Engineer: The target is a ribbon-helix-helix domain-containing protein from Alphaproteobacteria.

Target sequence: MMCRILTRREHDRFLKVTRSIRIAGHSTSIRLEAAFWETLDDMATVEGVPRARLIEQLHYEAVERHGVATSLASMLRTVCLLYQQEKIRAAPSTAEAGLIRN

Starting nanobody, numbered sequentially along the chain: EVQLLESGGGLVQPGGSLRLSCAASGRTDGINVMGWFRQAPGKGREFVATIRRLFGRTYYGDSVKGRFTISRDNSKNTAYLQMNSLRAEDTAVYYCAALTVGSRDVTSPGVFAYWGQGTQVTVSS

Modelled complex:
């Protein structure tokens, strides 16, 4: 089953894409696989802000909570992974929705 | 391990105002959405308003849009519901709710993990 994730329709999502983002007045280059840019776009849409603003805020919160120990790209990949995992766990099943909807 | 405590309910005349507060305690660092649902006798819980933590995006039920305003103070882990132009149909128990996970749906009671005990709001002439 994992082989189907790595084939055909998903090929372009592994391609690395570099984008420039301004953070605290400095232009920063971020290189991520396209799948992560898609996830950041989804998060930005949910929050109703431009992607650059989302990344800036995530950076500030990461620095505030954990200091400047992790590269920006590494932090963003981790955030994307956790976001997708939480989306899957939060999606109500019919049984779970029935149990909670009081 | 998140506890929610509502306050500010009471009796008010039509056209009046009330401000509800919901203070979160416990492991609050994971709370991504806070909000309010209400339940009138014999009815299910109705969506009132929710607010996201990161940028303060707000959502309102159609019946309260324009009259109610939700806000939050992240430093106090507290959400507020300003209810203006109250009507008899706003009479209900108002429940604070919190969501710790990333969800596109922030208007269905079924996605919320934590609930307060409720505060009564009565609008009567």
């Amino acid at each position: 089953m994992m082989c189907r994730i790595l084939t055909r329709r998903e090929h372009d999502r592994f391609l690395k894409v570099t984008r420039s983002i301004r953070i605290a007045g400095h232009s920063t280059s971020i290189r991520l696989e396209a799948a992560f840019w898609e996830t950041l776009d989804d998060m930005a849409t949910v929050e109703g802000v431009p992607r650059a603003r989302l990344i800036e805020q995530l950076h500030y919160e990461a620095v505030e909570r954990h200091g400047v120990a992790t590269s920006l790209a590494s932090m963003l990949r981790t955030v994307c992974l956790l976001y997708q995992q939480e989306k899957i766990r939060a999606a109500p099943s019919t049984a779970e929705a029935g149990l909670i909807r009081n | 391990e998140v506890q929610l405590l509502e306050s500010g309910g009471g009796l008010v005349q039509p056209g009046g105002s009330l401000r509800l507060s919901c203070a979160a305690s416990g492991r609050t660092d994971g709370i991504n959405v806070m909000g309010w649902f209400r339940q009138a006798p014999g009815k299910g819980r109705e969506f009132v308003a929710t607010i996201r933590r990161l940028f303060g995006r707000t959502y309102y039920g159609d019946s309260v849009k324009g009259r109610f305003t939700i806000s939050r103070d992240n430093s106090k882990n507290t959400a507020y519901l300003q209810m203006n132009s109250l009507r008899a149909e706003d009479t209900a128990v108002y429940y604070c709710a919190a969501l710790t996970v990333g969800s596109r749906d922030v208007t269905s009671p079924g996605v919320f993990a934590y609930w307060g005990q409720g505060t009564q709001v009565t609008v009567s002439s």

Analyst: All structures and binding effects here come from computation, and none from measurement.

Engineer: The first step is R57→S in the binder's CDR2. The arginine hydrogen-bonds to the backbone of target T45 and V46. Which way does predicted affinity move?

Analyst: Sharply downward, and the variant has no reliable pose. Serine can hydrogen-bond too, but it is probably too short to reach that backbone. The starting design remains the incumbent.

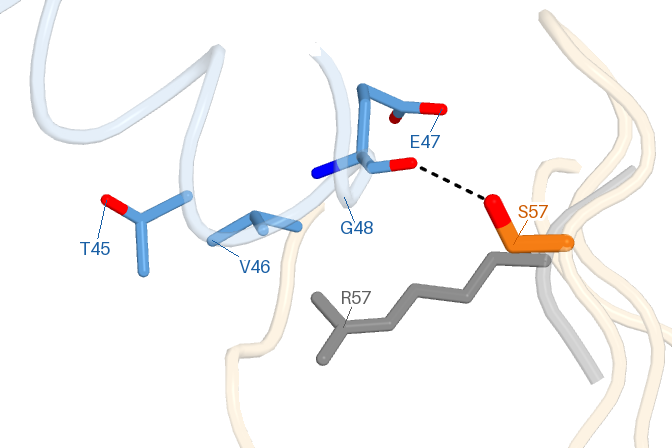
Binder R57→S beside target T45, V46, E47 and G48, with the old side chain gray, the new one orange and target residues blue. Throughout, dashed lines are the polar contacts of just the one model drawn; only those that persist from model to model count as bonds in the text.

Engineer: In CDR3, binder V101 packs against target E86 and A90. Is V101→T expected to keep, gain or lose binding?

Analyst: It is likely to lose a great deal, and no convincing complex emerges. Threonine has nearly valine's shape but trades a methyl for a hydroxyl, which suggests this spot needs a nonpolar side chain.

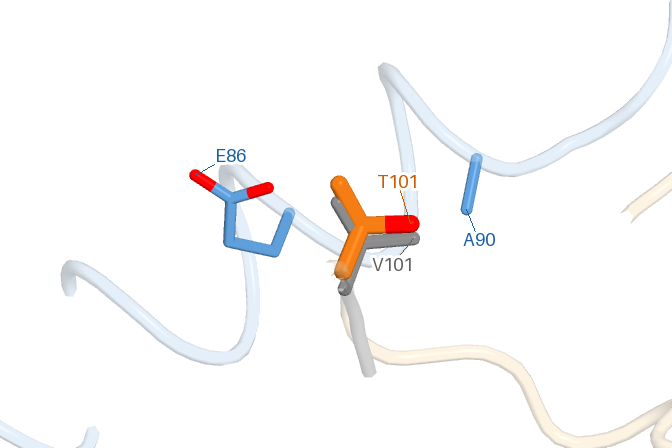
Binder V101→T, overlaid on the earlier design's pose, with target E86 and A90.

Engineer: Binder P109, also in CDR3, only grazes target I100. With P109→T, should we expect an improvement?

Analyst: No, expect no meaningful change. The threonine makes no lasting contact with the target, and the proline probably contributes little to the interface. The incumbent keeps P109.

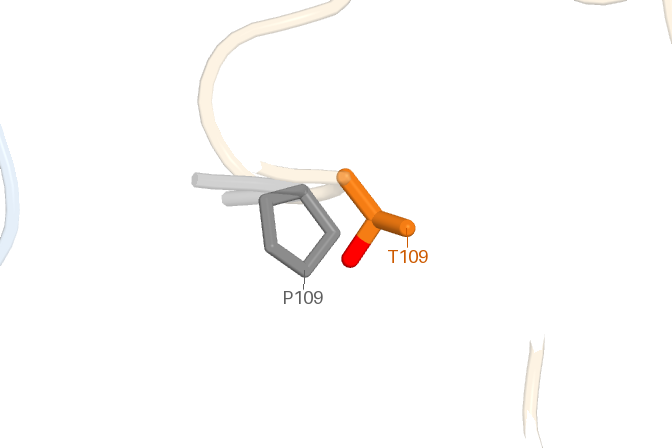
Binder P109→T, with no target residue near enough to draw.

Engineer: Binder R53 in CDR2 forms a salt bridge with target E61, though it also lies near the like charge of target R65. What does R53→Y do to binding?

Analyst: Predicted binding becomes weaker. The tyrosine finds no stable contact, and the pose shifts. Binder R57 loses its hydrogen bond to target V46, binder R104 loses its salt bridge with target D42, and binder R27 ends up near the similarly charged target R89. The bridge to E61 seems to help position the whole binder, so the arginine stays.

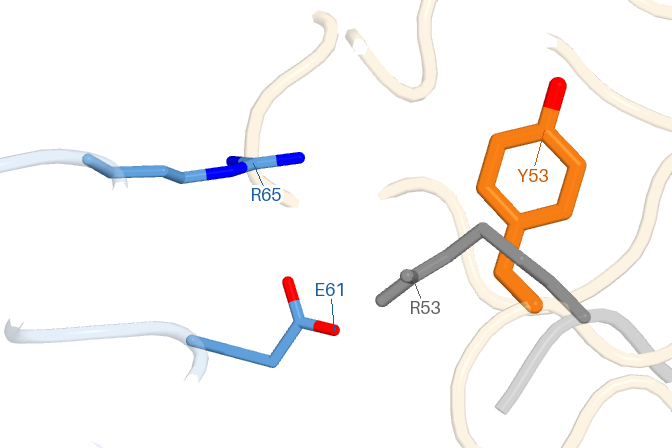
Binder R53→Y with target E61 and R65.

Engineer: Binder L99 in CDR3 has no consistent contact with the target. Where does affinity go with L99→G?

Analyst: Upward, in the prediction, and this variant becomes the incumbent. The glycine makes no consistent contact either, so contacts don't explain the gain. Removing the side chain may let CDR3 settle differently, but that is conjecture.

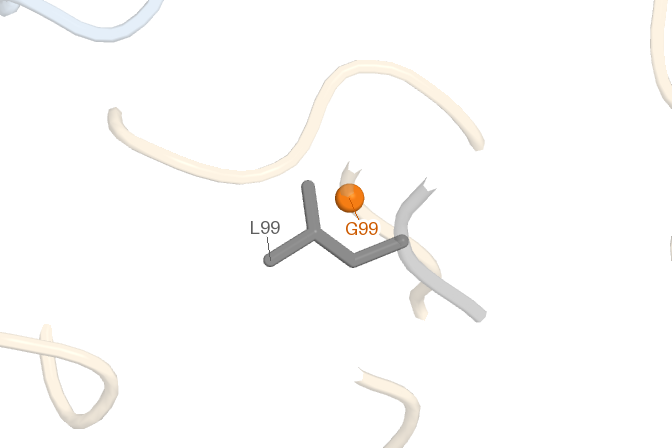
Binder L99→G, with no target residue within drawing range.

Engineer: Binder R52 in CDR2 rests against target V46. Would R52→W keep, gain or lose binding?

Analyst: A heavy loss is likely, with no trustworthy pose. Tryptophan might seem a natural partner for valine, but its rigid rings may not fit where a flexible arginine does. It also removes a positive charge near target E47.

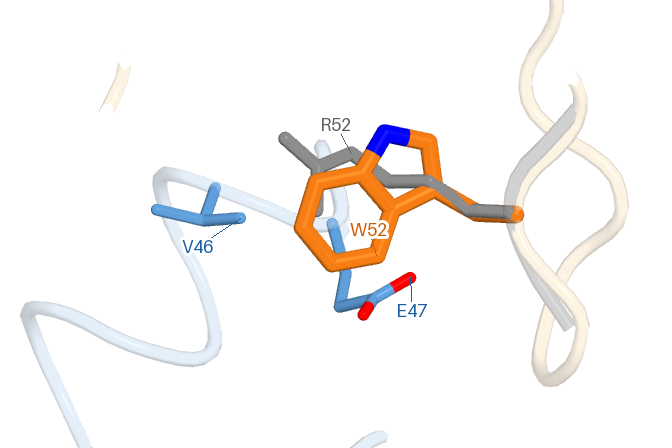
Binder R52→W, overlaid on the earlier design's pose, with target V46 and E47.

Engineer: In the incumbent, binder V101 packs against target E86. If we introduce V101→I, should the binder improve?

Analyst: Yes, improvement is expected. Isoleucine keeps the contact with E86 and also reaches target M43 and Y83, while neighboring binder T100 now packs against E86. The extra carbon probably fills nonpolar space between these helical residues, consistent with polar threonine faring badly here. The new incumbent carries L99→G + V101→I.

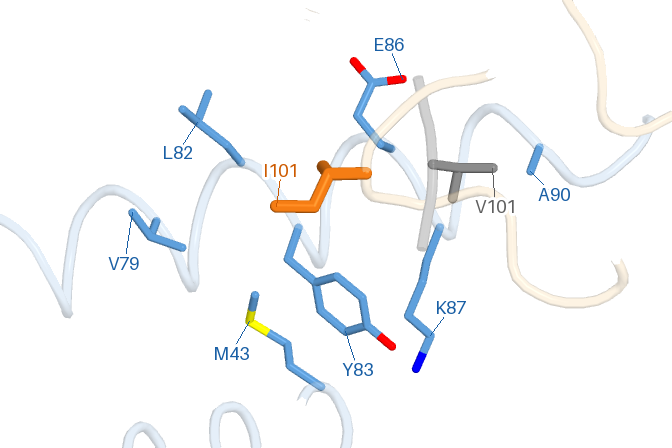
Binder V101→I among target M43, V79, L82, Y83, E86, K87 and A90.

Engineer: Binder R53 still pairs with target E61, near target R65. What consequence does R53→W have?

Analyst: Modelled binding becomes much weaker. The tryptophan only brushes R65, and the salt bridge is gone. Binder L54 picks up packing on target L58, but binder R57 loses its hydrogen bond to target T45. A larger aromatic surface apparently cannot replace the charge pair.

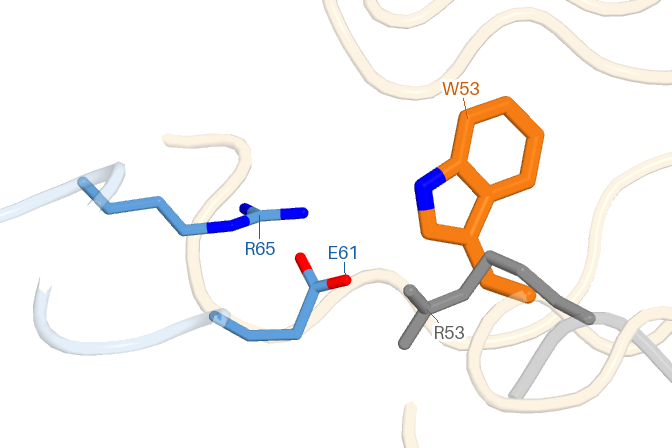
Binder R53→W next to target E61 and R65.

Engineer: Binder T100 in CDR3 both hydrogen-bonds to target E86 and packs against it. In which direction does T100→Y move affinity?

Analyst: The prediction falls steeply. Tyrosine packs on target Y83 and E86, but the hydrogen bond disappears and the pose changes. Although binder R104 gains a hydrogen bond to the backbone of target T45, binder R57 lets go of T45 and V46, and binder I101 leaves target M43. The ring probably puts its hydroxyl too far out to do threonine's job.

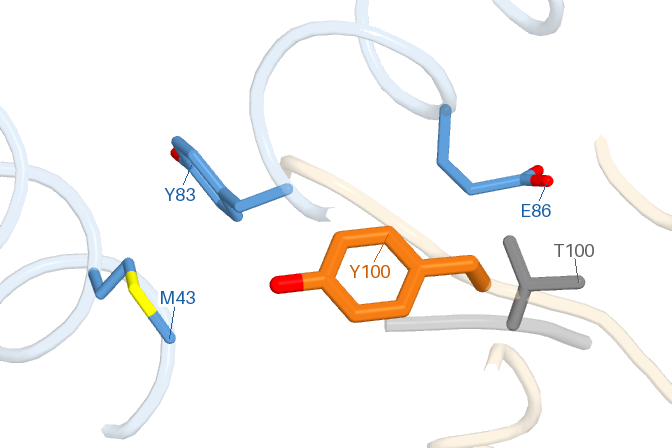
Binder T100→Y with target M43, Y83 and E86.

Engineer: Binder G102 in CDR3 lies lightly against target Y83, E86, K87 and A90. Is G102→P likely to keep, gain or lose binding?

Analyst: It is likely to lose binding. Proline does pack against Y83 and E86, and binder L54 gains contact with target Q57. Binder R104 also escapes the like charge of target K87. However, binder T100 stops packing on E86 and binder I101 loses target M43. Glycine's small size or flexibility may be what lets its neighbors sit well.

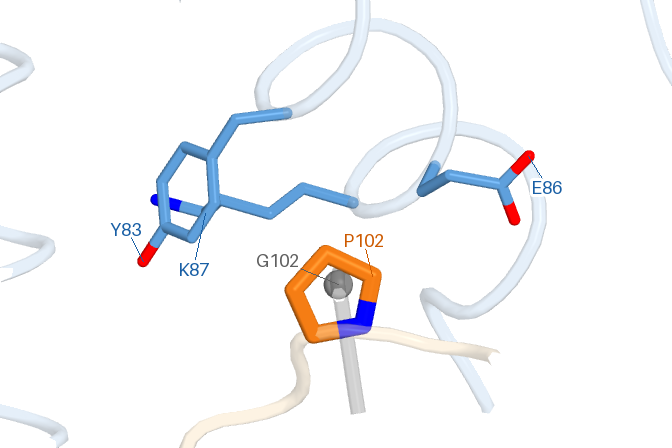
Binder G102→P beside target Y83, E86 and K87.

Engineer: Binder R104 in CDR3 has a salt bridge with target D42 and a hydrogen bond to target Y83. It packs on target V46 and K87, the latter also positively charged. Should we expect R104→T to improve the binder?

Analyst: Yes, stronger binding is predicted. Threonine gives up the salt bridge and hydrogen bond but packs against V46, Y83 and K87. Binder R52 also gains packing on target V46 and E47. A compact, neutral side chain probably fits better here and avoids repelling K87. The incumbent is now L99→G + V101→I + R104→T.

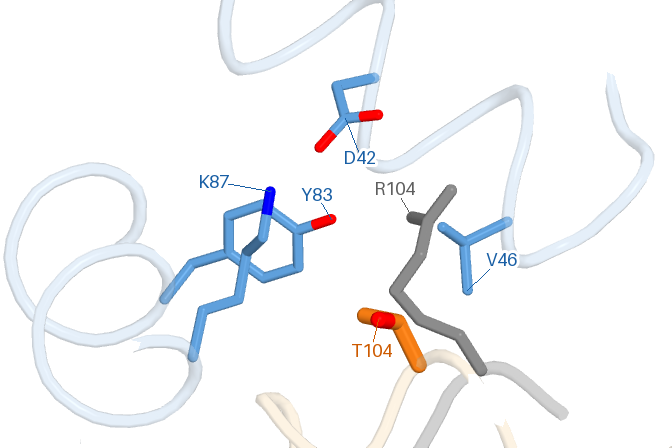
Binder R104→T with target D42, V46, Y83 and K87.

Engineer: Binder G102 still just skims target Y83, E86, K87 and A90. How does G102→R affect binding?

Analyst: Computed binding becomes far weaker, and the binder cannot be placed with confidence. Arginine could in principle pair with E86, but there is probably too little room against this helix, and K87 is close by. As with proline, replacing the glycine is costly.

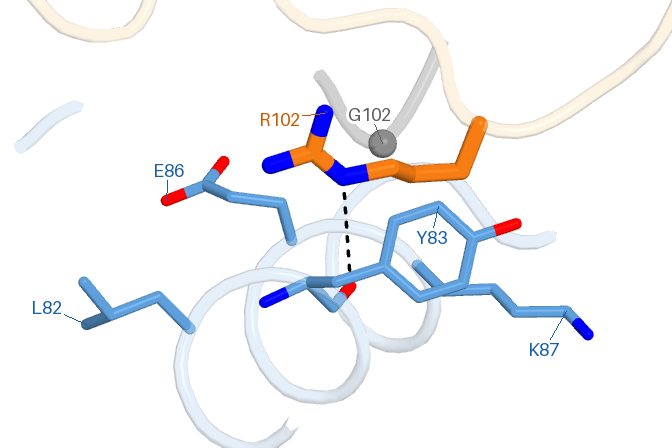
Binder G102→R among target L82, Y83, E86 and K87.

Engineer: Binder R57 now packs against target G48 as well as bonding to the backbone of target T45 and V46. Which way does affinity go with R57→A?

Analyst: Far downward, as modelled, with no dependable pose. Alanine has neither the reach nor the side-chain donors for those bonds. Arginine probably caps the exposed carbonyls where the target's helix ends and a loop begins.

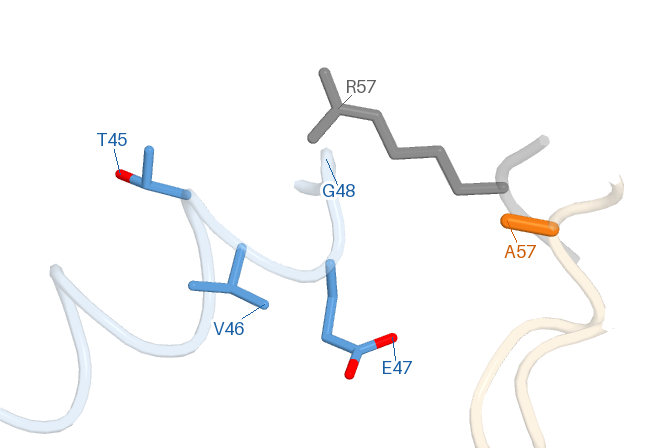
Binder R57→A with target T45, V46, E47 and G48.

Engineer: Binder T100 retains its hydrogen bond and packing with target E86. Do we expect T100→V to keep, gain or lose binding?

Analyst: Expect a large loss. Valine holds no steady contact, and the binder moves. Binder D29 gains a salt bridge with target R65, but binder R57 loses its backbone bonds and binder R52 comes off target E47. Since valine is about threonine's size, the missing hydroxyl is the likely cause. Together with the tyrosine result, this suggests E86 needs a donor at just the right distance.

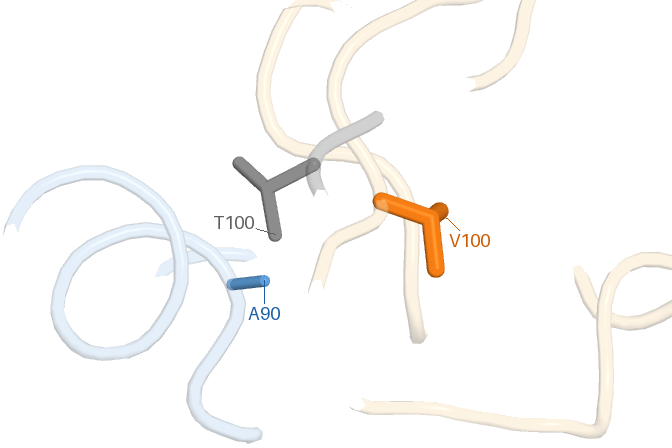
Binder T100→V, with the old binder overlaid on the new pose and target A90 drawn.

Engineer: Binder T104 sits against target V46, Y83 and K87. Would T104→K improve the binder?

Analyst: No, expect a steep decline. Lysine keeps only the V46 contact. Binder R52 loses its packing on target E47 and binder I101 its packing on target M43, and a new backbone hydrogen bond from binder D29 to target R65 does not compensate. Lysine and arginine both trail threonine here, suggesting that a long, positive side chain sits poorly beside K87.

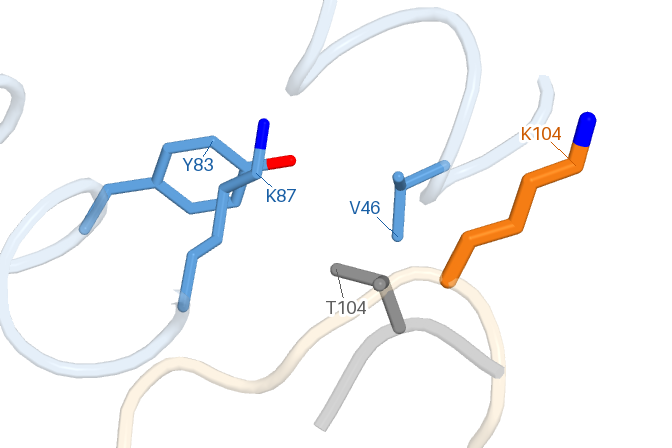
Binder T104→K with target V46, Y83 and K87.

Engineer: Binder R53 has its salt bridge to target E61, with target R65 nearby. What follows for binding from R53→D?

Analyst: It is predicted to become much weaker, and no credible pose is found. Aspartate might be attracted to R65, but it puts a negative charge where E61 had a positive partner. Pairing with E61 seems to matter more than avoiding R65.

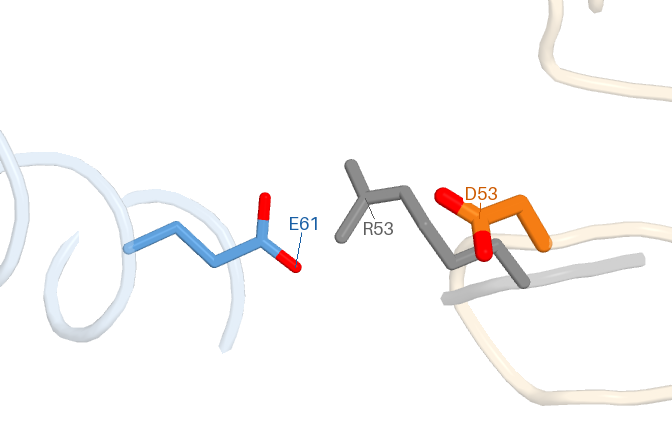
Binder R53→D beside target E61.

Engineer: Binder R57 still binds the backbone of target T45 and V46 and rests on target G48. Where does R57→T take affinity?

Analyst: A long way down in the prediction, again without a reliable pose. Serine, alanine and threonine all fare alike, which points to arginine's length and hydrogen-bonding tip as the features that matter.

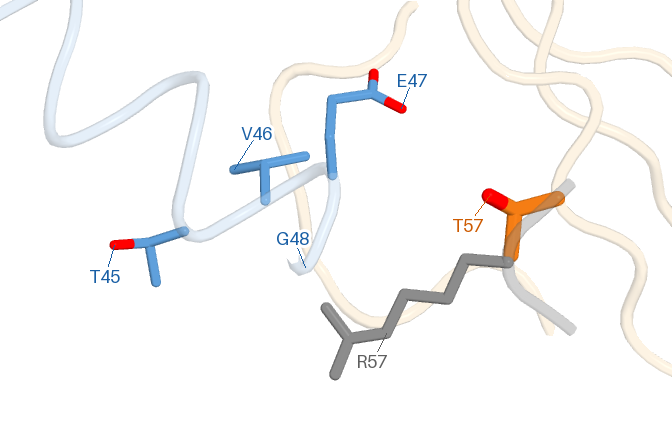
Binder R57→T near target T45, V46, E47 and G48.

Engineer: Consider R53→H, replacing the binder arginine that bridges to target E61 near target R65. Keep, gain or lose?

Analyst: It is likely to lose binding. Histidine, shorter and mostly neutral, makes no stable contact. Binder K76 now bridges to E61, binder L54 packs against that residue, and binder D29 makes a backbone hydrogen bond to R65. Meanwhile, binder Y59 loses its hydrogen bond to the backbone of target V46, and binder I101 loses target E86. A bridge from elsewhere apparently does not hold the rest of the interface as well.

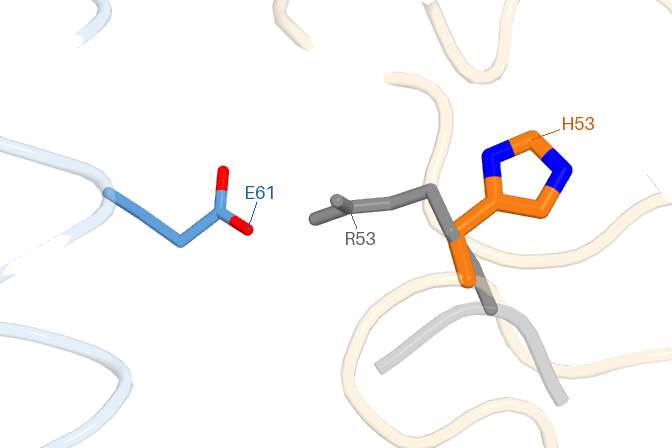
Binder R53→H with target E61.

Engineer: Binder F55 in CDR2 packs against the target's E47, V49, R53, L54 and Q57. Should we expect F55→S to improve things?

Analyst: No, a severe decline is expected, and the pose becomes uncertain. The ring probably fills a pocket lined by target V49 and L54 and the carbon stems of the polar residues around them. A small, polar serine would leave it largely empty.

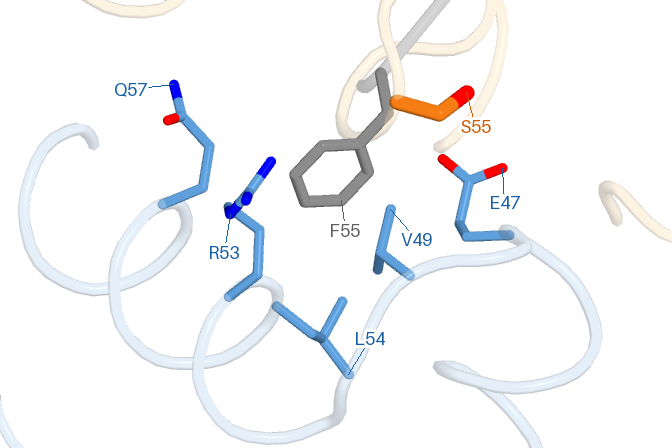
Binder F55→S among the target's E47, V49, R53, L54 and Q57.

Engineer: Which design comes out best overall?

Analyst: The incumbent with L99→G + V101→I + R104→T, all in CDR3. It is predicted to bind far better than the start, and its modelled interface is confident.

Final sequence: EVQLLESGGGLVQPGGSLRLSCAASGRTDGINVMGWFRQAPGKGREFVATIRRLFGRTYYGDSVKGRFTISRDNSKNTAYLQMNSLRAEDTAVYYCAAGTIGSTDVTSPGVFAYWGQGTQVTVSS

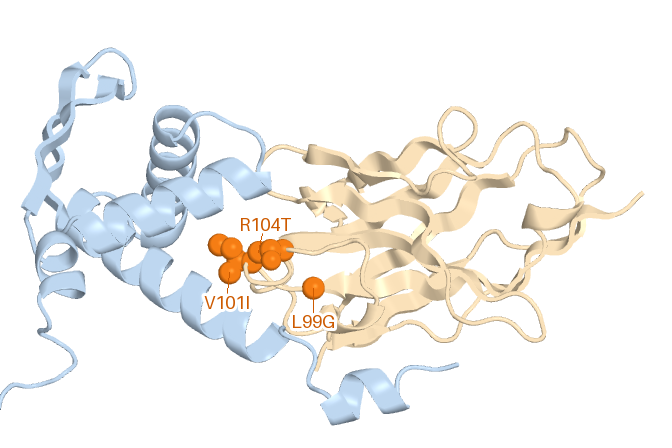
The whole final complex, with the target pale blue, the binder pale orange and the side chains that differ from the start as orange spheres.

Engineer: So what does this target want from a binder?

Analyst: In CDR2, the predictions favor long, positive side chains around an aromatic anchor. Binder R57 reaches the backbone of target T45 and V46, binder R53 pairs with target E61, and binder R52 packs on target V46 and forms a salt bridge with target E47. Binder F55 supplies the ring against target V49 and L54. Binder L54 and Y59 add contacts, though neither is tested by mutation.

In CDR3, they favor a close fit against the target helix bearing Y83, E86 and K87. That means a short hydroxyl donor at binder 100, nonpolar isoleucine at 101, glycine at 102 and compact, neutral threonine at 104. Glycine at 99 also helps, for reasons the contacts leave open.

They argue against short side chains at binder 55 or 57, tryptophan at 52, and aromatic or acidic replacements at 53. They also disfavor valine or tyrosine at 100, polar threonine at 101, added bulk at 102, and a long positive side chain at 104 beside target K87.